Client: My target is methylmalonyl-CoA epimerase, or possibly one domain of it, and I have an 86-residue minibinder. Where do they meet?

Target: MITGLDHVAIAVSSIEEARTFYEKLGLEITAIEVVEHEGVRVAMIPCGGTRIELLEPLSGDSPVGRFLERRGPGVHHLCMRSDDIHEDDAKLREDGLSLLRGRPGPGAEGATGQVLPPKSAGGVRRELSEPAR

Starting binder: RPVFRSLDDALDFARREKREDFGDGEPELQRAIFIIAPGNRDFYIFVFRARDRDEDPNDQRFVIVVITVDRARGEYTIEVVELRIR

Folding the sequences together gives this model.
Amino acid sequence: MITGLDHVAIAVSSIEEARTFYEKLGLEITAIEVVEHEGVRVAMIPCGGTRIELLEPLSGDSPVGRFLERRGPGVHHLCMRSDDIHEDDAKLREDGLSLLRGRPGPGAEGATGQVLPPKSAGGVRRELSEPAR
Amino acid sequence: RPVFRSLDDALDFARREKREDFGDGEPELQRAIFIIAPGNRDFYIFVFRARDRDEDPNDQRFVIVVITVDRARGEYTIEVVELRIR
Repeated sequence: MITGLDHVAIAVSSIEEARTFYEKLGLEITAIEVVEHEGVRVAMIPCGGTRIELLEPLSGDSPVGRFLERRGPGVHHLCMRSDDIHEDDAKLREDGLSLLRGRPGPGAEGATGQVLPPKSAGGVRRELSEPAR
Repeated sequence: RPVFRSLDDALDFARREKREDFGDGEPELQRAIFIIAPGNRDFYIFVFRARDRDEDPNDQRFVIVVITVDRARGEYTIEVVELRIR
């Protein structure tokens, strides 16, 4: 079952510029990770049981880099939290969705994740995540 | 002059503008997030649990309203992200 919003991912040109901005507001980045297969650097900001992720592209040719070129800074994807991602994945497939992974696989911080196609090209991407135990 | 005066103002606007996306049941607001960002950008994200009267009560449908504000131009965009688990 979906248990809530896990995180909001925002495409930014610079994590360092954003970090300086949010630190003045009293928010703390708790982790920065490079996700090489997505070509992205991710900064994580906890916010009341939901996480804000800042996505800085490693290159202009990455998915986030192309998003920035097309739309500028903005919400890149929304991730819904699942308590049984394999069950939810199976339900989505039964409903006829072609999911972007063959099966749920590794995500940030030991989570298991799945990526859904956008409803329209260039739209906000949808994700599922089951947190590590 | 701000595009929205408050989180509640933006929420009321989201409910009105996207009323038809919720179906014929009363949507439940599960999360409201306001994000101030550098570059004169603000984001409002409202997560609604929606259900039509004829839907299975065990089905989950989420209607997420995303508002992006350009403070410099006093403009906004609004879009819906939907997820259904049947």

Consultant: Four binder strands cover a largely hydrophobic site built from the target's strands, helices and loops. It includes Ile2, Leu5, Val8, Ile10, Phe21, Val75, Leu78 and Met80, along with charged residues such as Arg71, Asp95 and Lys119. Every structure and binding outcome here is a computer prediction rather than a measurement.

Client: Take the best design so far as the parent sequence for each mutant. What does V66I do in the binder's third strand?

Consultant: It ranks about level with the parent sequence and is not kept. Val66 rests against the target's Val75, and the larger isoleucine also reaches Leu78 and Val124. Elsewhere, the binder's Arg31 loses its hydrogen bond to the backbone of target Gly48, which may offset the added packing.

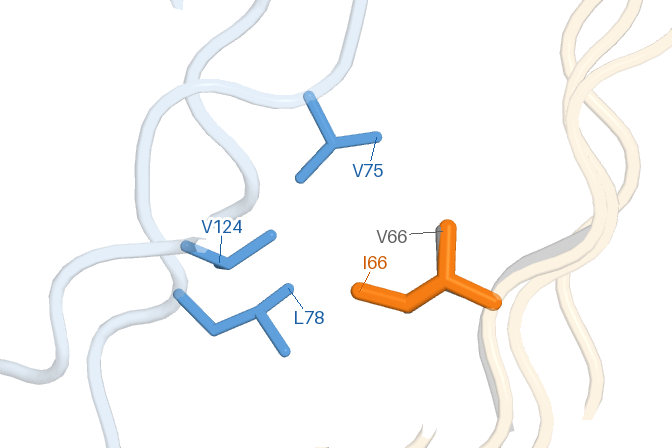
V66I near the target's Val75, Leu78 and Val124, with the old side chain gray, the new one orange and target residues blue. Only one of the repeated predictions is pictured each time, with dashes for its possible hydrogen bonds; the text goes by what most predictions agree on, which may be fewer bonds.

Client: How about F43H in the second strand with Q60E in the third?

Consultant: The calculation is indifferent, so neither is retained. His43 keeps the phenylalanine's contacts with target Gly74 and Val75 but lets go of Ile10. Glu60 lies against target Met1 and Ile2 and hydrogen-bonds to the Ile2 backbone, just as glutamine does, though it brings a negative charge near target Asp88. Small packing gains elsewhere may compensate.

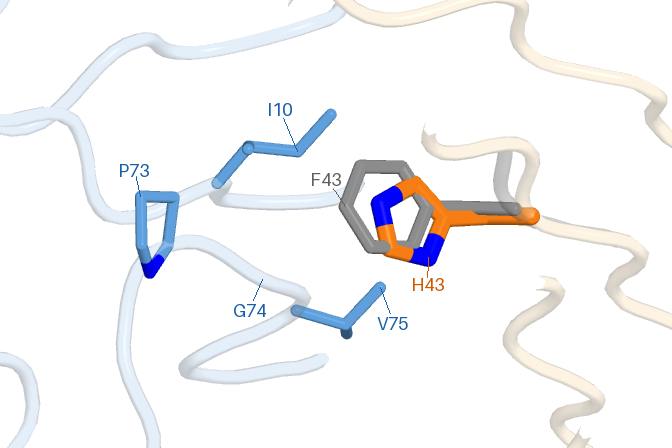
F43H beside the target's Ile10, Pro73, Gly74 and Val75.

Client: And F62I, in the third strand?

Consultant: That is predicted to destabilize the complex, and Phe62 stays. Its ring lies against the target's Ile2 and Met80, which isoleucine only grazes. Both side chains are hydrophobic, so size and shape probably make the difference.

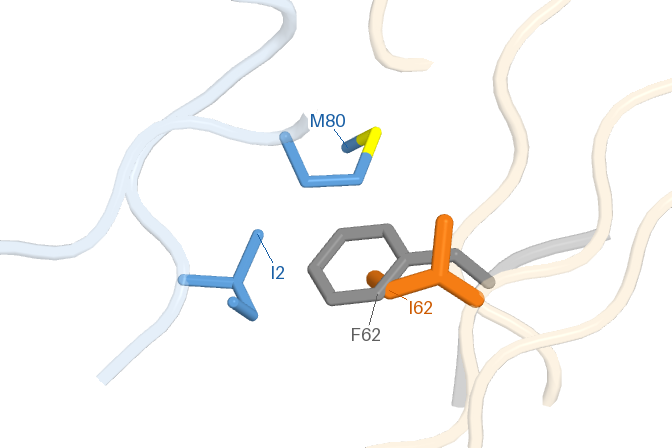
F62I with the target's Ile2 and Met80.

Client: What happens with I36L in the first strand?

Consultant: There is no appreciable predicted change, and the parent sequence stands. Leucine, like isoleucine, contacts the target's Phe21, and the binder's backbone still hydrogen-bonds to target Tyr22.

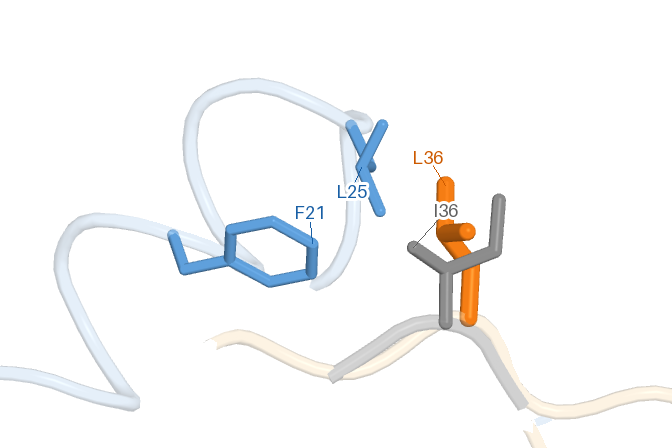
I36L next to the target's Phe21 and Leu25.

Client: Suppose I combine I45T in the second strand with E82D in the fourth.

Consultant: The mutant ranks lower and is dropped. Ile45 sits against the target's Val8, whereas the smaller, polar threonine only brushes Val8, Val75 and Leu78. Asp82 keeps the glutamate's salt bridge to target Lys119 and its backbone hydrogen bond to target Arg126, and adds a salt bridge to that arginine. The lost hydrophobic contact looks the likelier cause, but this pair cannot separate them.

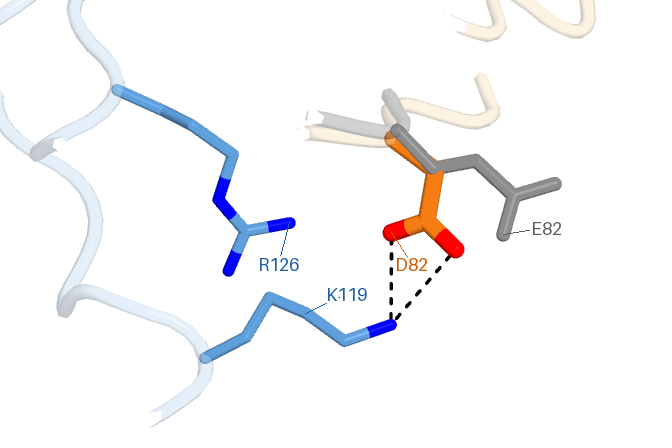
E82D facing the target's Lys119 and Arg126.

Client: What of R84Q, in the fourth strand?

Consultant: It comes out neutral in the calculation and is left out. Either side chain has only a glancing contact with the target's Leu92, so the charge probably matters little to the interface.

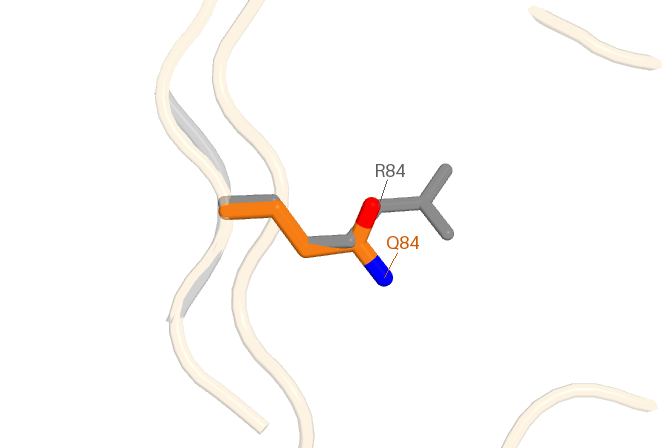
R84Q, with no target residue close enough to be drawn.

Client: How do Q60R and F62H fare together?

Consultant: They bring a large predicted loss and are discarded. Gln60 and Phe62 normally cover the target's Met1, Ile2 and Met80. The mutant has no reliably modelled position on the target, so its contacts cannot explain the result. A long charged side chain and a smaller polar ring may both suit that patch poorly.

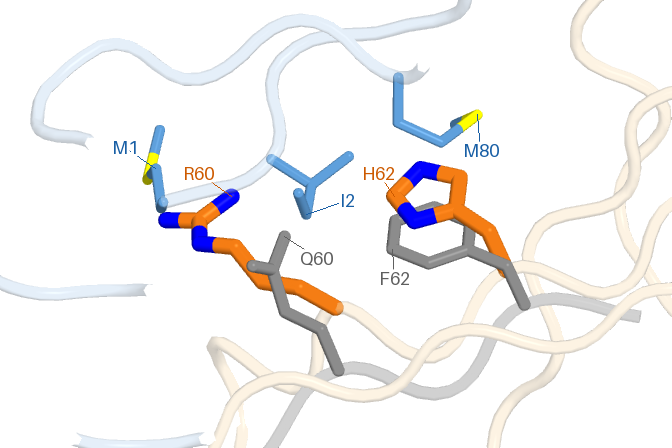
F62H and Q60R near the target's Met1, Ile2 and Met80.

Client: And R31N, in the first strand, together with V66I?

Consultant: This pair is predicted to stabilize the complex and becomes the parent sequence. Arg31 hydrogen-bonds to the target's Thr50 and Gly48 backbone, while the shorter asparagine gives those up and settles against Leu5. Ile66 again extends from target Val75 to Leu78 and Val124. Since V66I alone is neutral, R31N seems to be needed, although it may work only in combination.

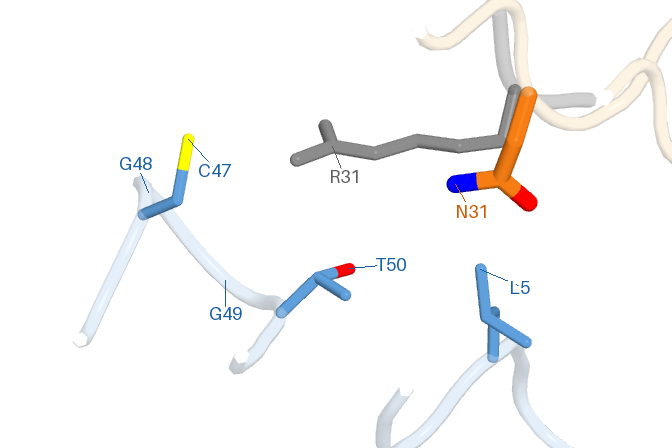
R31N among the target's Leu5, Cys47, Gly48, Gly49 and Thr50.

Client: What about A37M, further along the first strand?

Consultant: Its rank is essentially unchanged, so Ala37 remains. Alanine hardly reaches the target's Phe21 and Tyr22, while methionine lies against Ile10 and Tyr22. The contacts do not explain why that extra packing earns nothing.

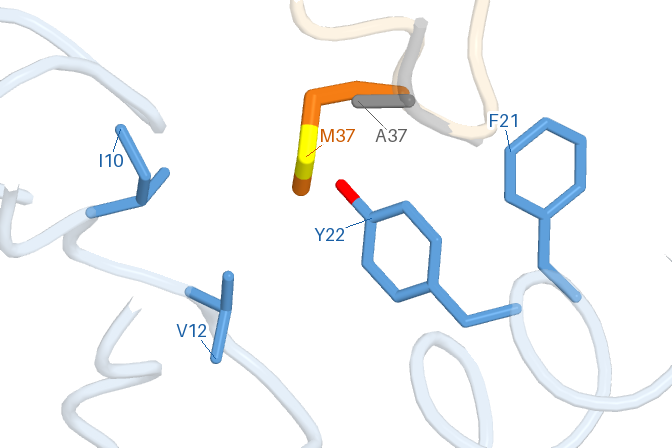
A37M with the target's Ile10, Val12, Phe21 and Tyr22.

Client: Does N31D make a difference?

Consultant: The calculation favors neither version, and Asn31 stays. The similarly sized aspartate keeps the contact with target Leu5 and adds a hydrogen bond to its backbone. A short polar side chain appears to fit here, charged or not.

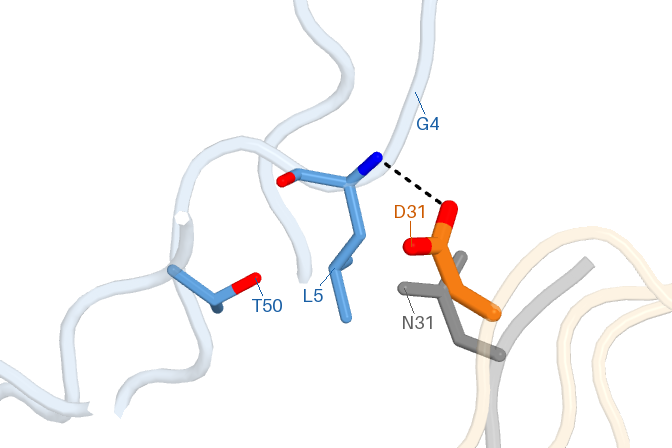
N31D beside the target's Gly4, Leu5 and Thr50.

Client: How does F62E do?

Consultant: It is strongly disfavored by the calculation and is set aside. Glutamate makes scant contact with the target's Ile2 and Met80. It presumably both forfeits the ring's packing and places a charge against a greasy surface, which would explain a larger loss than with isoleucine.

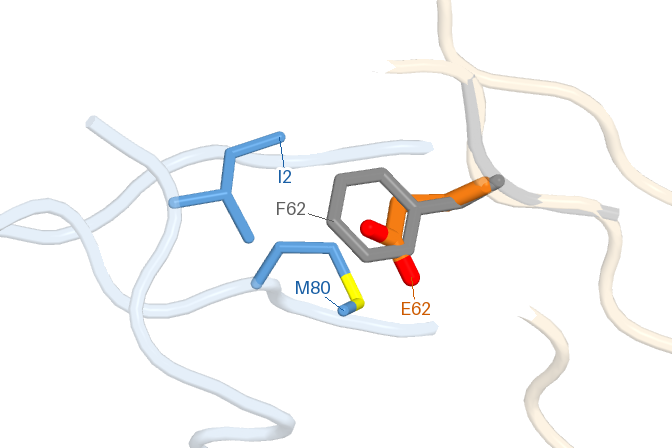
F62E near the target's Ile2 and Met80.

Client: And E82D by itself?

Consultant: The prediction scarcely moves, so Glu82 is kept. Both residues make the backbone hydrogen bond to target Arg126, and aspartate adds a salt bridge to target Lys119 that glutamate lacks in this parent sequence. That points to I45T as the source of the earlier loss, though the parent sequence has since changed.

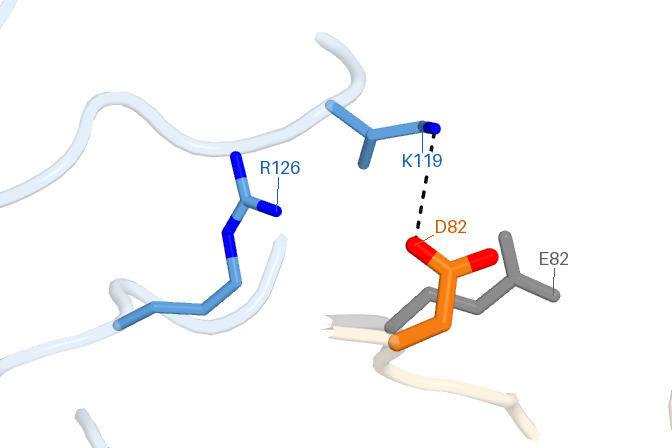
E82D with the target's Lys119 and Arg126.

Client: What if I pair Q60V with F62L?

Consultant: That mutant ranks far lower and goes no further. Val60 has no lasting contact with the target, losing the glutamine's hold on Met1 and Ile2, hydrogen bond included. Leu62 still meets target Met80 but misses Ile2. Both replacements withdraw from Ile2, and neither can be blamed alone.

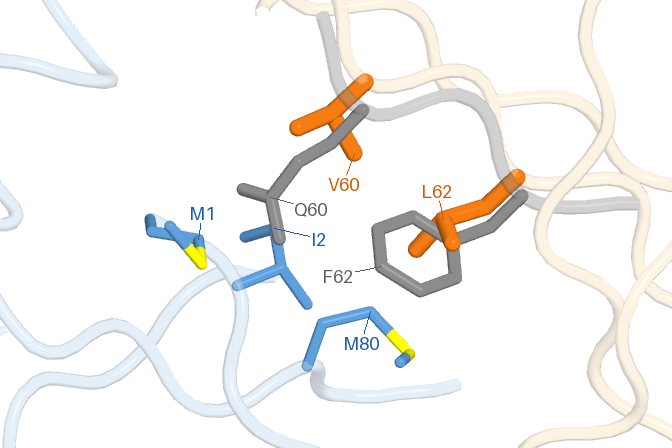
F62L and Q60V near the target's Met1, Ile2 and Met80.

Client: How about I85P, in the fourth strand?

Consultant: It is predicted to destabilize the complex severely, so Ile85 stays. The isoleucine nestles among the target's Ile2, Asp88, Lys91 and Leu92, and the mutant cannot be placed with any certainty. Proline may fail to fill that space, or may distort the strand, since it restricts the backbone and has no amide hydrogen.

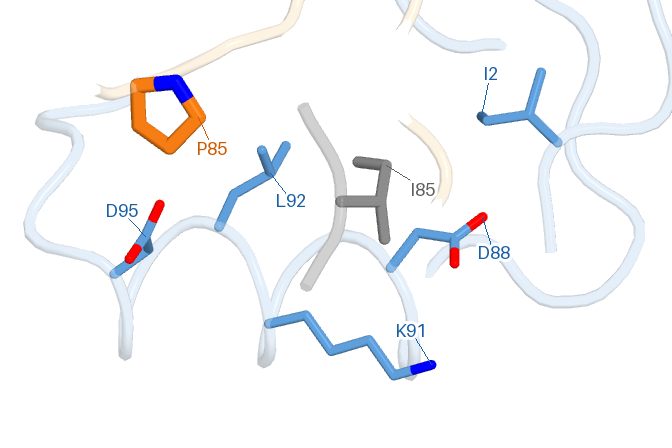
I85P laid onto the parent sequence's pose, with the target's Ile2, Asp88, Lys91, Leu92 and Asp95.

Client: And V47I in the second strand, with Q60L?

Consultant: The result is a large predicted loss, and neither is adopted. Ile47 makes fuller contact than valine with the target's Leu5 and Met80. Leu60, however, only skims target Met1 and Ile2, and its side chain cannot hydrogen-bond. The binder's Val81 also loses target Leu78, while its Ile45 gains it. I suspect Q60L, but it is not isolated.

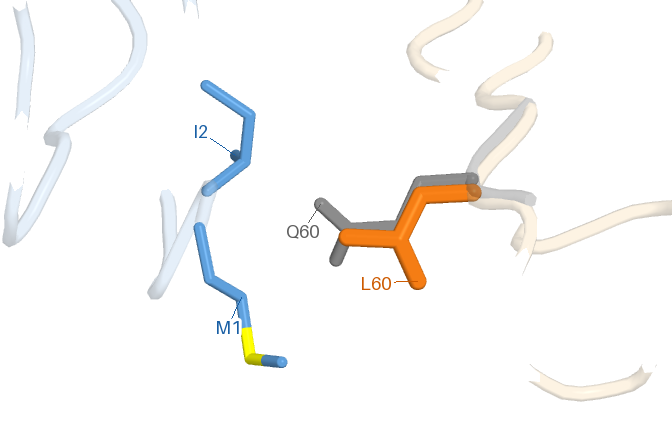
Q60L next to the target's Met1 and Ile2.

Client: What does I36P do in the first strand?

Consultant: It gives a predicted gain and is carried forward. Proline keeps the contact with target Phe21 and the backbone hydrogen bond to target Tyr22, and also reaches target Leu25. The binder's Asn31 gains a hydrogen bond to the target's Leu5 backbone, and its Ile35 picks up target Val8. As leucine changes nothing here, proline's ring shape or rigidity may be what helps.

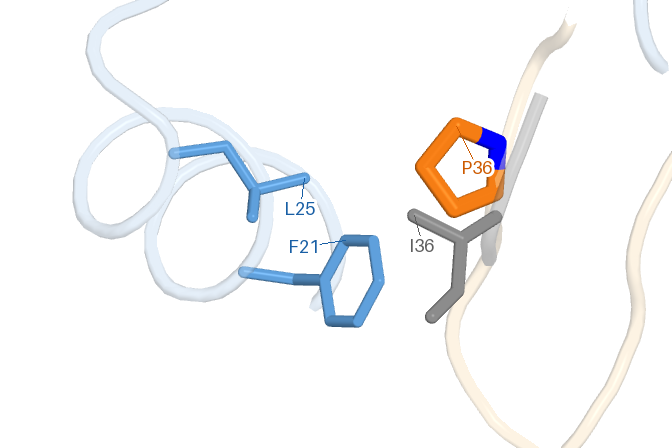
I36P beside the target's Phe21 and Leu25.

Client: Which design is best overall?

Consultant: The one carrying R31N, I36P and V66I. It ranks higher than the start, and its interface is predicted with confidence.

Final binder: RPVFRSLDDALDFARREKREDFGDGEPELQNAIFIPAPGNRDFYIFVFRARDRDEDPNDQRFVIVIITVDRARGEYTIEVVELRIR

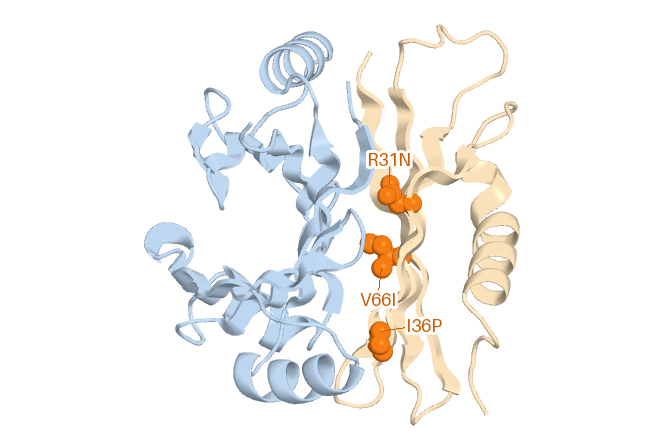
The whole final complex, with the target pale blue, the binder pale orange and the side chains that differ from the start as orange spheres.

Client: So what does this target want from a binder?

Consultant: The predictions favor thorough coverage around the target's Ile2. On the binder, that means a large aromatic ring at 62, Ile85, and a side chain at 60 that can hydrogen-bond to the target's backbone, with glutamine kept and glutamate tolerated in a pair.

They also favor a hydrophobic strand face, with Ile45 against target Val8 and Ile66 against target Val75, Leu78 and Val124, the latter alongside a short polar residue at 31. Proline suits position 36, beside target Phe21 and Leu25. The binder's Ile35, Ile64, Val81 and Leu83 add packing, and its Glu79 and Arg86 form salt bridges, but none of these is varied. Either acid serves at 82, and the replacements at 37 and 84 make little difference.

The calculation disfavors smaller or charged side chains at 62, proline at 85 and probably threonine at 45. Arginine, valine and leucine at 60 are suspect too, though each appears only in a pair. Extra contacts alone do not guarantee a predicted gain.